# Fitting a minibinder to the helices and strand edge of a flavoprotein domain

The binder covered a largely hydrophobic face formed by the target's helices, continuing to an exposed strand edge and loops rich in arginine. The target was a Rhodobacterales protein containing a fumarate reductase/succinate dehydrogenase flavoprotein-like C-terminal domain.

Target sequence: MLADLRNTMTNNVGVVRSASGLKQALRDIAKLETANRACQSFVNMTATATLIATAALLREESRGGHFRKDFPKTDNTQAHRSRLTLDQAMTVRAKIIENGP

Starting minibinder, 93 residues: MSKRFSPFDFVKLIAEFLENPADIDEFEYGLFDEEIELEGLLLIAFEEIILRFNGRELRIRVFYDPETGRVYVKRSDGEEEFKLKKYEFDFLN

A model of the two together, with the target as the first chain:
Amino acid sequence: MLADLRNTMTNNVGVVRSASGLKQALRDIAKLETANRACQSFVNMTATATLIATAALLREESRGGHFRKDFPKTDNTQAHRSRLTLDQAMTVRAKIIENGP
Amino acid sequence: MSKRFSPFDFVKLIAEFLENPADIDEFEYGLFDEEIELEGLLLIAFEEIILRFNGRELRIRVFYDPETGRVYVKRSDGEEEFKLKKYEFDFLN
């Protein structure tokens, strides 16, 4: 389970990011979370991973260490921090799962 | 050789402070391209994650050394600053 989460994050939430990759990461994270719900330390990790992947998905620009190949330019209107609650991130994840691949 | 840095390292660095996801109040994600001197190194601040939970704040800052390609991570929980950790970051390849 840990290796699968690590691979998901490295493959789709790593150096080069895209909407399709980040959506796939969120689907994979949710699947891993459901399969391991009894392990609290793992659920803490999947919640954190959901926040990171969702923040990256909603940030449609490239800046600093965040490179979105589908939005390769820096967007001057987004020169601010992103703020999320876990509920907001889970809502985004749920919609992605509902819509499927 | 250096340790390879992975987005999963952020997950571990944050999640180890949680007892329950319900404790999470807010998550902030900041992106930078700011030059800074830190511990005798001239680095570029890349990104910052702030997690707020149970009235506490966990802050993780990521720095990049353009001369060596090394990545440095600093974590603080408001009462302690953790030492800078060096990672090899494969984002330039």

All structures and binding outcomes here came from computation, not from experiments. At each step, a script made substitutions in the binder's best version so far, called the reference. Because they came in groups, explanations for individual positions are inferences.

## The strand edge and neighboring loops

Step 1 tried L to I at position 31, F to L at position 32 and I to E at position 50, and was predicted to diminish binding. Binder I31 traded contact with target R59 for G64, while binder L32 remained peripheral. A new salt bridge from binder E50 to target R81 apparently could not compensate.

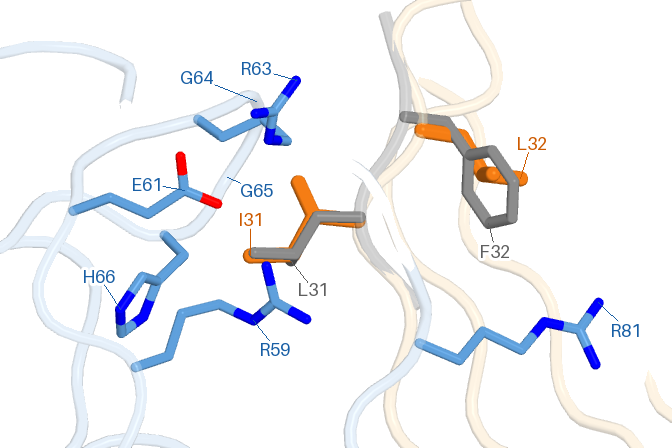
L to I at position 31 and F to L at position 32 near target R59, R63, G64 and H66, with old side chains gray, new ones orange and target residues blue. Throughout, dashed lines are the polar contacts of just the one model drawn; the text counts only contacts that most of the models share.

With E to Y at position 28, I to T at position 50 and D to N at position 90, step 2 left predicted affinity essentially unchanged, and the reference stayed. Binder Y28 gave up a salt bridge to target R83 but lay against both R81 and R83, perhaps an even exchange. The other sites were marginal.

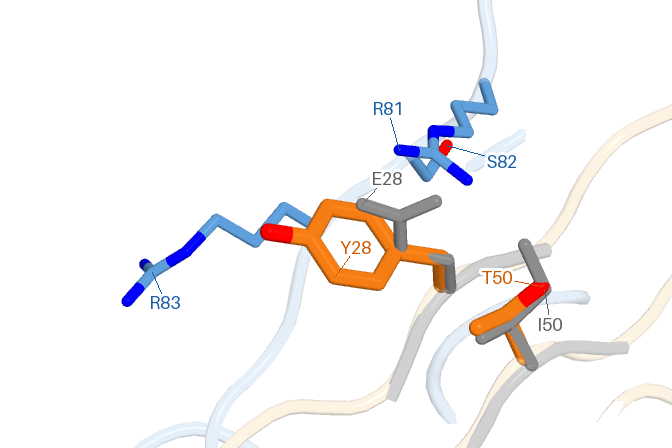
E to Y at position 28 and I to T at position 50 beside target R81, S82 and R83.

Step 3 combined Y to E at position 29, F to M at position 46 and F to K at position 91. It was predicted to boost binding and became the reference. Binder E29 kept the backbone hydrogen bond to target S82 but lost the tyrosine's contacts with target R17 and A55, and the other sites loosened too. These losses do not explain the gain, though added negative charge may suit the nearby arginines.

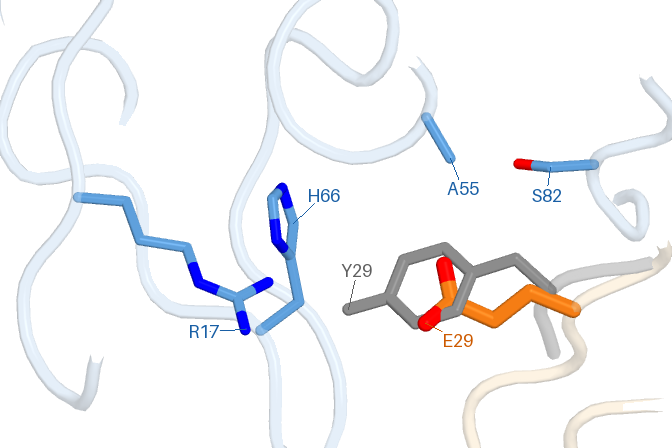
Y to E at position 29 with target R17, A55, H66 and S82.

## The binder's first helix and first strand

Step 4 brought F to K at position 8, N to T at position 20 and E to Q at position 48, and was expected to reduce affinity sharply. Binder F8 had nestled against target L5, R6 and M45, whereas lysine only grazed T10. Neutral binder Q48 lost the salt bridge to target R81, and the whole binder shifted.

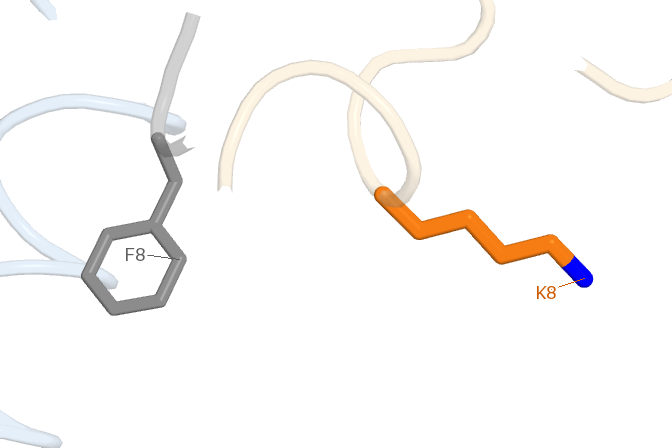
F to K at position 8, with the old binder overlaid on the new pose.

In step 5, E to Y at position 29, L to I at position 31 and I to V at position 36 were predicted to diminish binding. The binder's tyrosine regained target R17 and A55, its I31 added target G64, and its V36 stayed clear. The extra contacts left the decline unexplained.

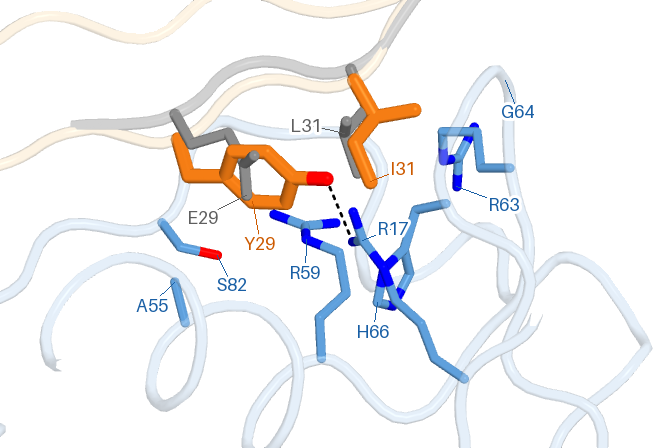
L to I at position 31 and E to Y at position 29 near target R17, A55, R59 and H66.

For step 6, P to H at position 7, E to P at position 28 and E to Y at position 29 were expected to reduce affinity greatly. Binder P7 had rested on target M9, T10, V13 and G14; histidine exchanged that fit for a hydrogen bond to R17. Binder P28, a residue poorly suited to strands, lost the salt bridges to target R81 and R83.

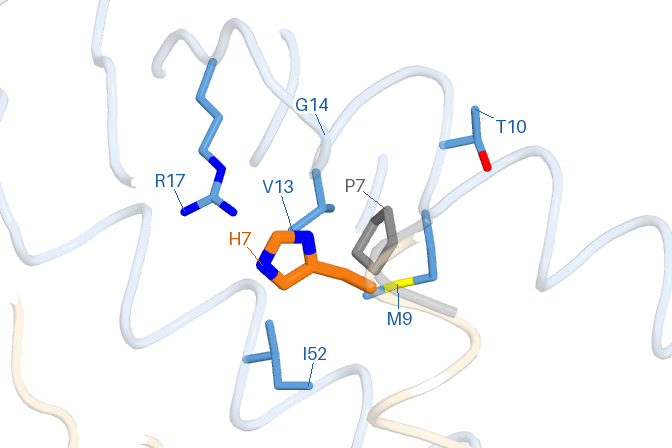
P to H at position 7 with target M9, T10, V13, G14 and R17.

Step 7 introduced F to Y at position 8, L to D at position 42 and K to E at position 85, with no clear change in predicted binding, so none was kept. Binder Y8 met target L5, R6 and M45 just as phenylalanine had. The other positions lay off the interface.

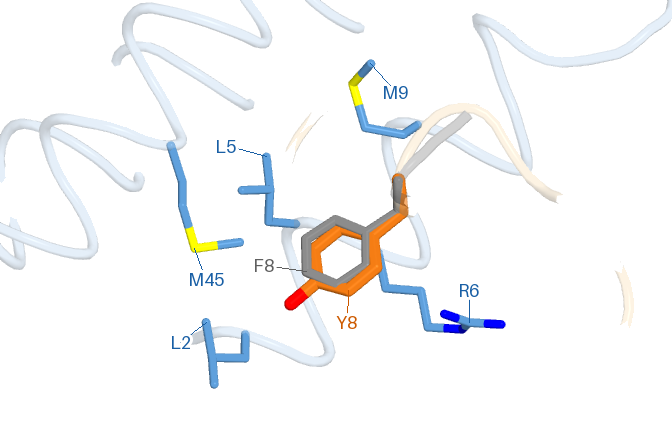
F to Y at position 8 beside target L5, R6 and M45.

Next, step 8 made F to D at position 8, F to R at position 10 and E to W at position 29, and was predicted to diminish binding. Binder D8 surrendered the ring's packing, binder R10 brought positive charge close to target R17, and the pose moved. Binder W29 spread across target A55, A56, R59 and H66 without rescuing the design.

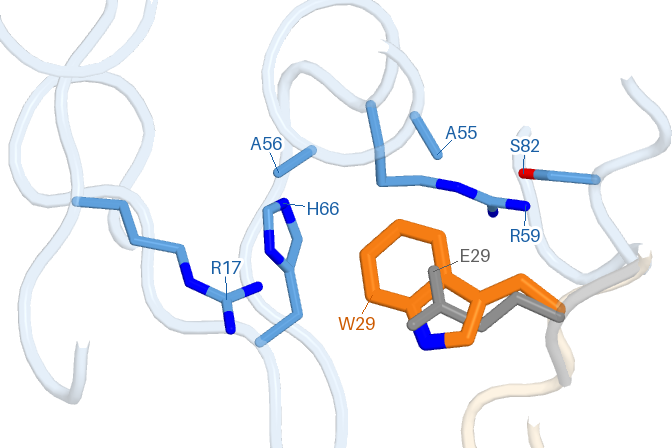
E to W at position 29 among target A55, A56, R59, H66 and S82.

## The target's helical face

Step 9 joined F to Y at position 8, K to E at position 12 and I to L at position 14. It was expected to enhance affinity and became the reference. Binder Y8 additionally reached target M9, binder L14 stayed on target T48, and binder D9 formed a salt bridge with target R6. Tyrosine had brought no evident gain in step 7, so its partners may have mattered, perhaps by removing positive charge or because leucine favors helices.

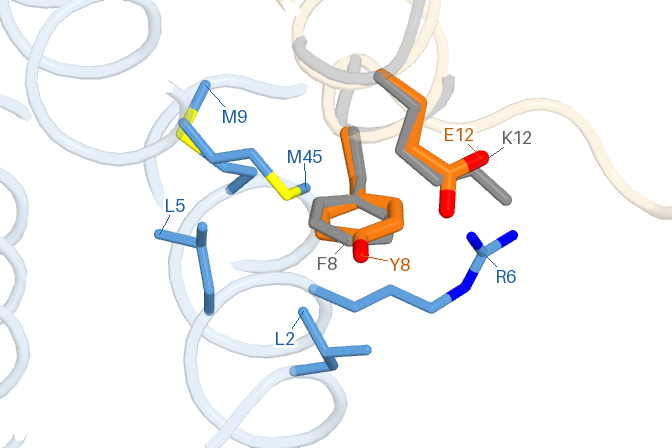
F to Y at position 8 and K to E at position 12 near target L5, R6, M9 and M45.

V to W at position 11, L to D at position 31 and N to V at position 93 made up step 10, which was predicted to diminish binding. Binder W11 extended to target L5 and R6, but binder P7 slipped off target T10 and V13, suggesting crowding. Binder D31 also abandoned leucine's seat on target R59, R63 and H66.

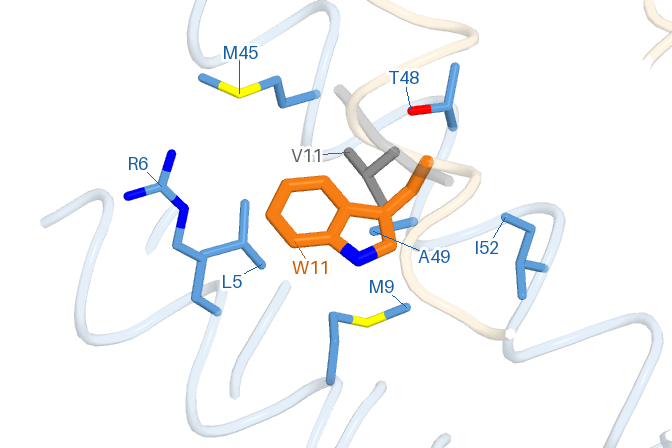
V to W at position 11 with target L5, R6, M9, M45, T48 and A49.

Step 11 tested L to K at position 14, A to S at position 15 and E to R at position 28, and a large drop in affinity was expected. The binder's more polar helix let go of target T48 and M45 at these positions. Its R28 could not replace glutamate's salt bridges to target R81 and R83, and the pose shifted.

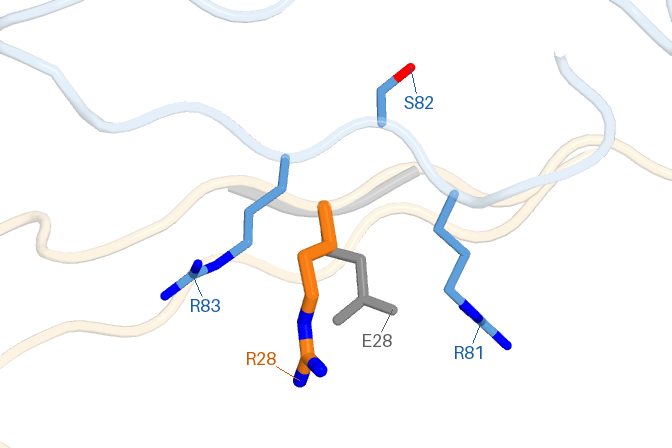
E to R at position 28 beside target R81, S82 and R83.

## Around the paired strands

In step 12, L to A at position 14, E to R at position 28 and R to E at position 52 were expected to reduce affinity. Binder A14 still touched target T48. Binder E52 removed a like-charge pairing with target R83, but binder R28 created another where salt bridges had been.

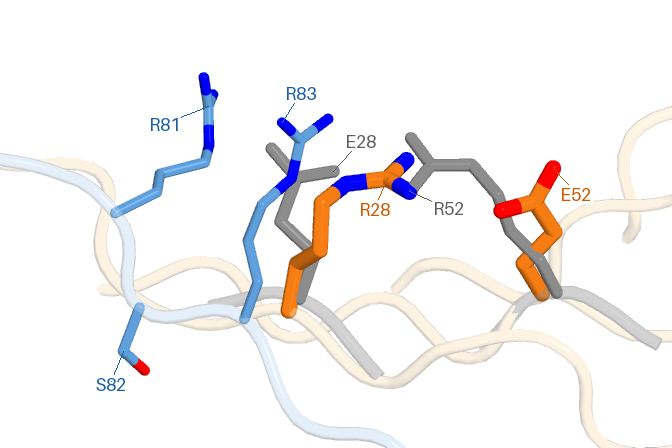
E to R at position 28 and R to E at position 52 near target R81, S82 and R83.

Step 13 applied G to W at position 30, F to V at position 32 and L to M at position 51, and was predicted to diminish binding severely. Binder M51 reached target L51, but binder W30 and V32 made no lasting target contact, and the pose changed. Tryptophan may not have fitted in glycine's space.

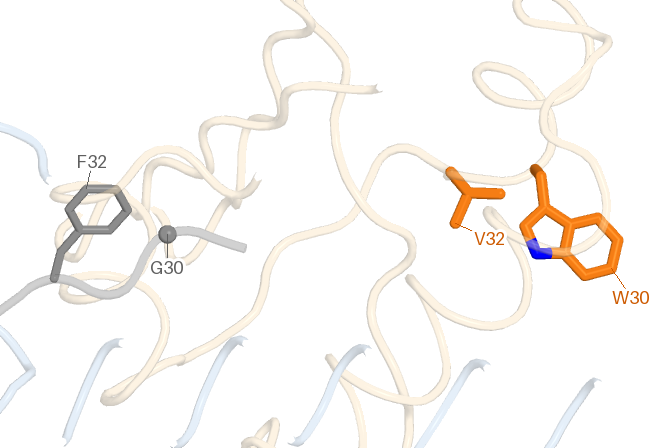
F to V at position 32 and G to W at position 30, with the old binder overlaid on the new pose.

## The hydrophobic patches along helix and strand

Step 14 made conservative substitutions, Y to F at position 8, V to I at position 11 and L to I at position 18, and was expected to reduce affinity. Binder F8 lost target M9 and M45, while both isoleucines kept their predecessors' partners. Since phenylalanine had matched tyrosine in step 7, the isoleucines may have nudged the helix.

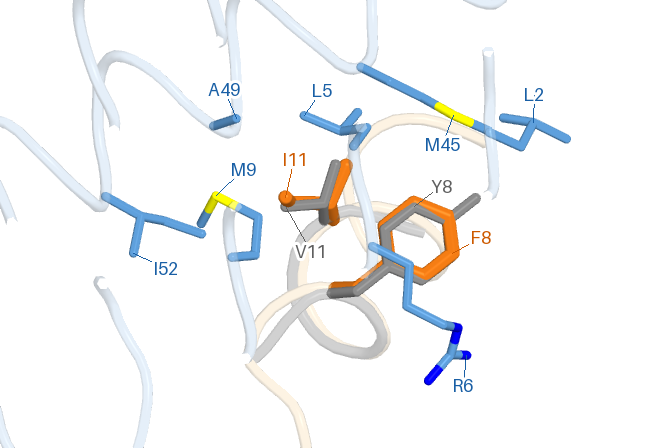
V to I at position 11 and Y to F at position 8 near target L5, M9, M45 and A49.

With F to A at position 27, E to Y at position 29 and L to F at position 51, step 15 was predicted to diminish binding dramatically. Binder A27 kept its backbone hydrogen bond to target L84 but vacated the patch formed by target L51, I52, A55 and L84. New packing by binder Y29 and F51 apparently did not replace it.

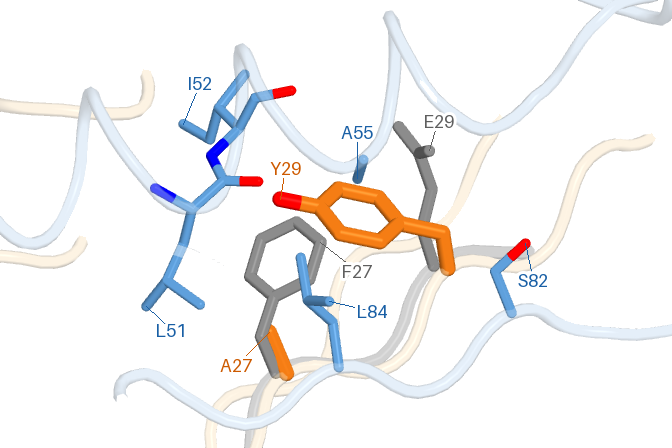
F to A at position 27 and E to Y at position 29 with target L51, I52, A55 and L84.

Step 16 carried F to W at position 10, N to S at position 20 and F to N at position 27, and lower affinity was expected. Binder W10 and S20 merely brushed the target. Binder N27 retained the backbone bond but packed only against target L51, placing a polar amide by a greasy patch.

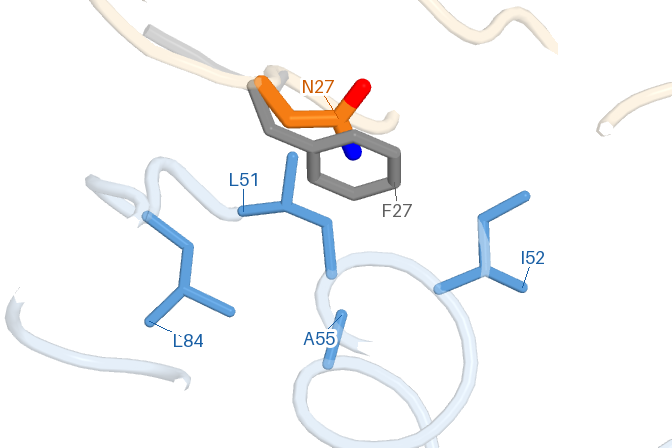
F to N at position 27 beside target L51, I52, A55 and L84.

In step 17, F to L at position 27, R to K at position 70 and E to D at position 79 left predicted binding about level, and the reference stood. Binder L27 had the same partners as asparagine, suggesting that hydrophobic character mattered more than reach. The other sites had no stable target contact.

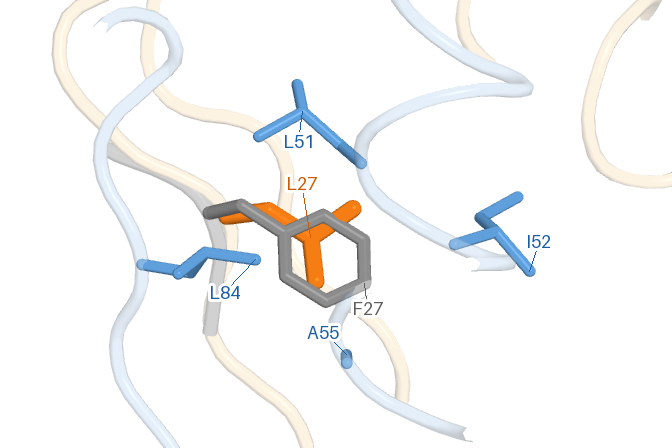
F to L at position 27 beside target L51, I52, A55 and L84.

Step 18 used V to I at position 11, D to R at position 25 and E to Y at position 29, and was predicted to diminish binding. Binder Y29 hydrogen-bonded to target R17 and H66, and binder R25 stayed peripheral. Binder I11 kept valine's partners, but binder P7 left target T10, as in step 14. The contacts offered no clear cause.

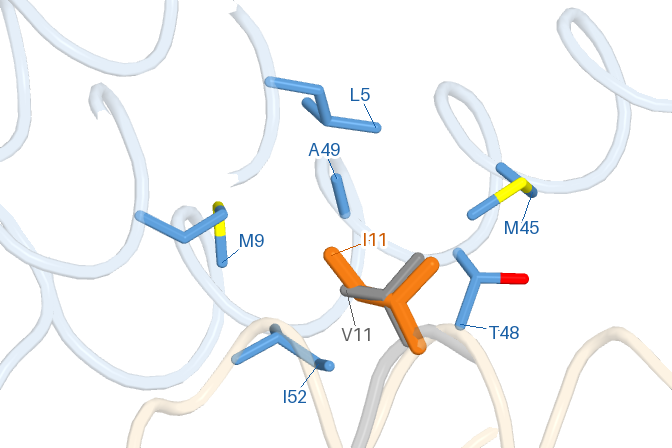
V to I at position 11 among target M9, M45, T48 and A49.

## What this surface asks of a binder

The best design came from step 9, carried the substitutions of steps 3 and 9, and was predicted to bind far better than the start.

Final sequence: MSKRFSPYDFVELLAEFLENPADIDEFEEGLFDEEIELEGLLLIAMEEIILRFNGRELRIRVFYDPETGRVYVKRSDGEEEFKLKKYEFDKLN

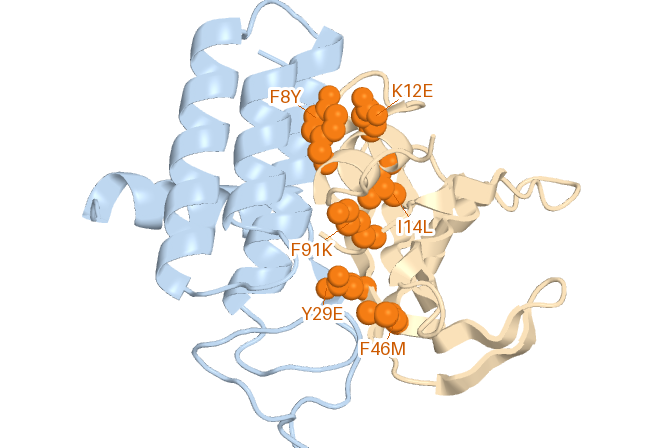
The final complex, with the target pale blue, the binder pale orange and side chains that differ from the start as orange spheres.

Along the binder's helix, the predictions favored proline at 7, an aromatic ring at 8, a compact valine at 11, and nonpolar residues at 14 and 15 against target T48 and M45. Its first strand paired with target S82 and L84, and did best with phenylalanine or leucine at 27, glutamate at 29 and leucine at 31. Binder glutamates at 26, 28 and 48 complemented target R81 and R83, although tyrosine was tolerated at 28.

The predictions disfavored designs with charge at binder position 8, lysine at 14, small or polar residues at 27, arginine or proline at 28, or added bulk at 11, 29 or 30, even when that bulk touched more of the target.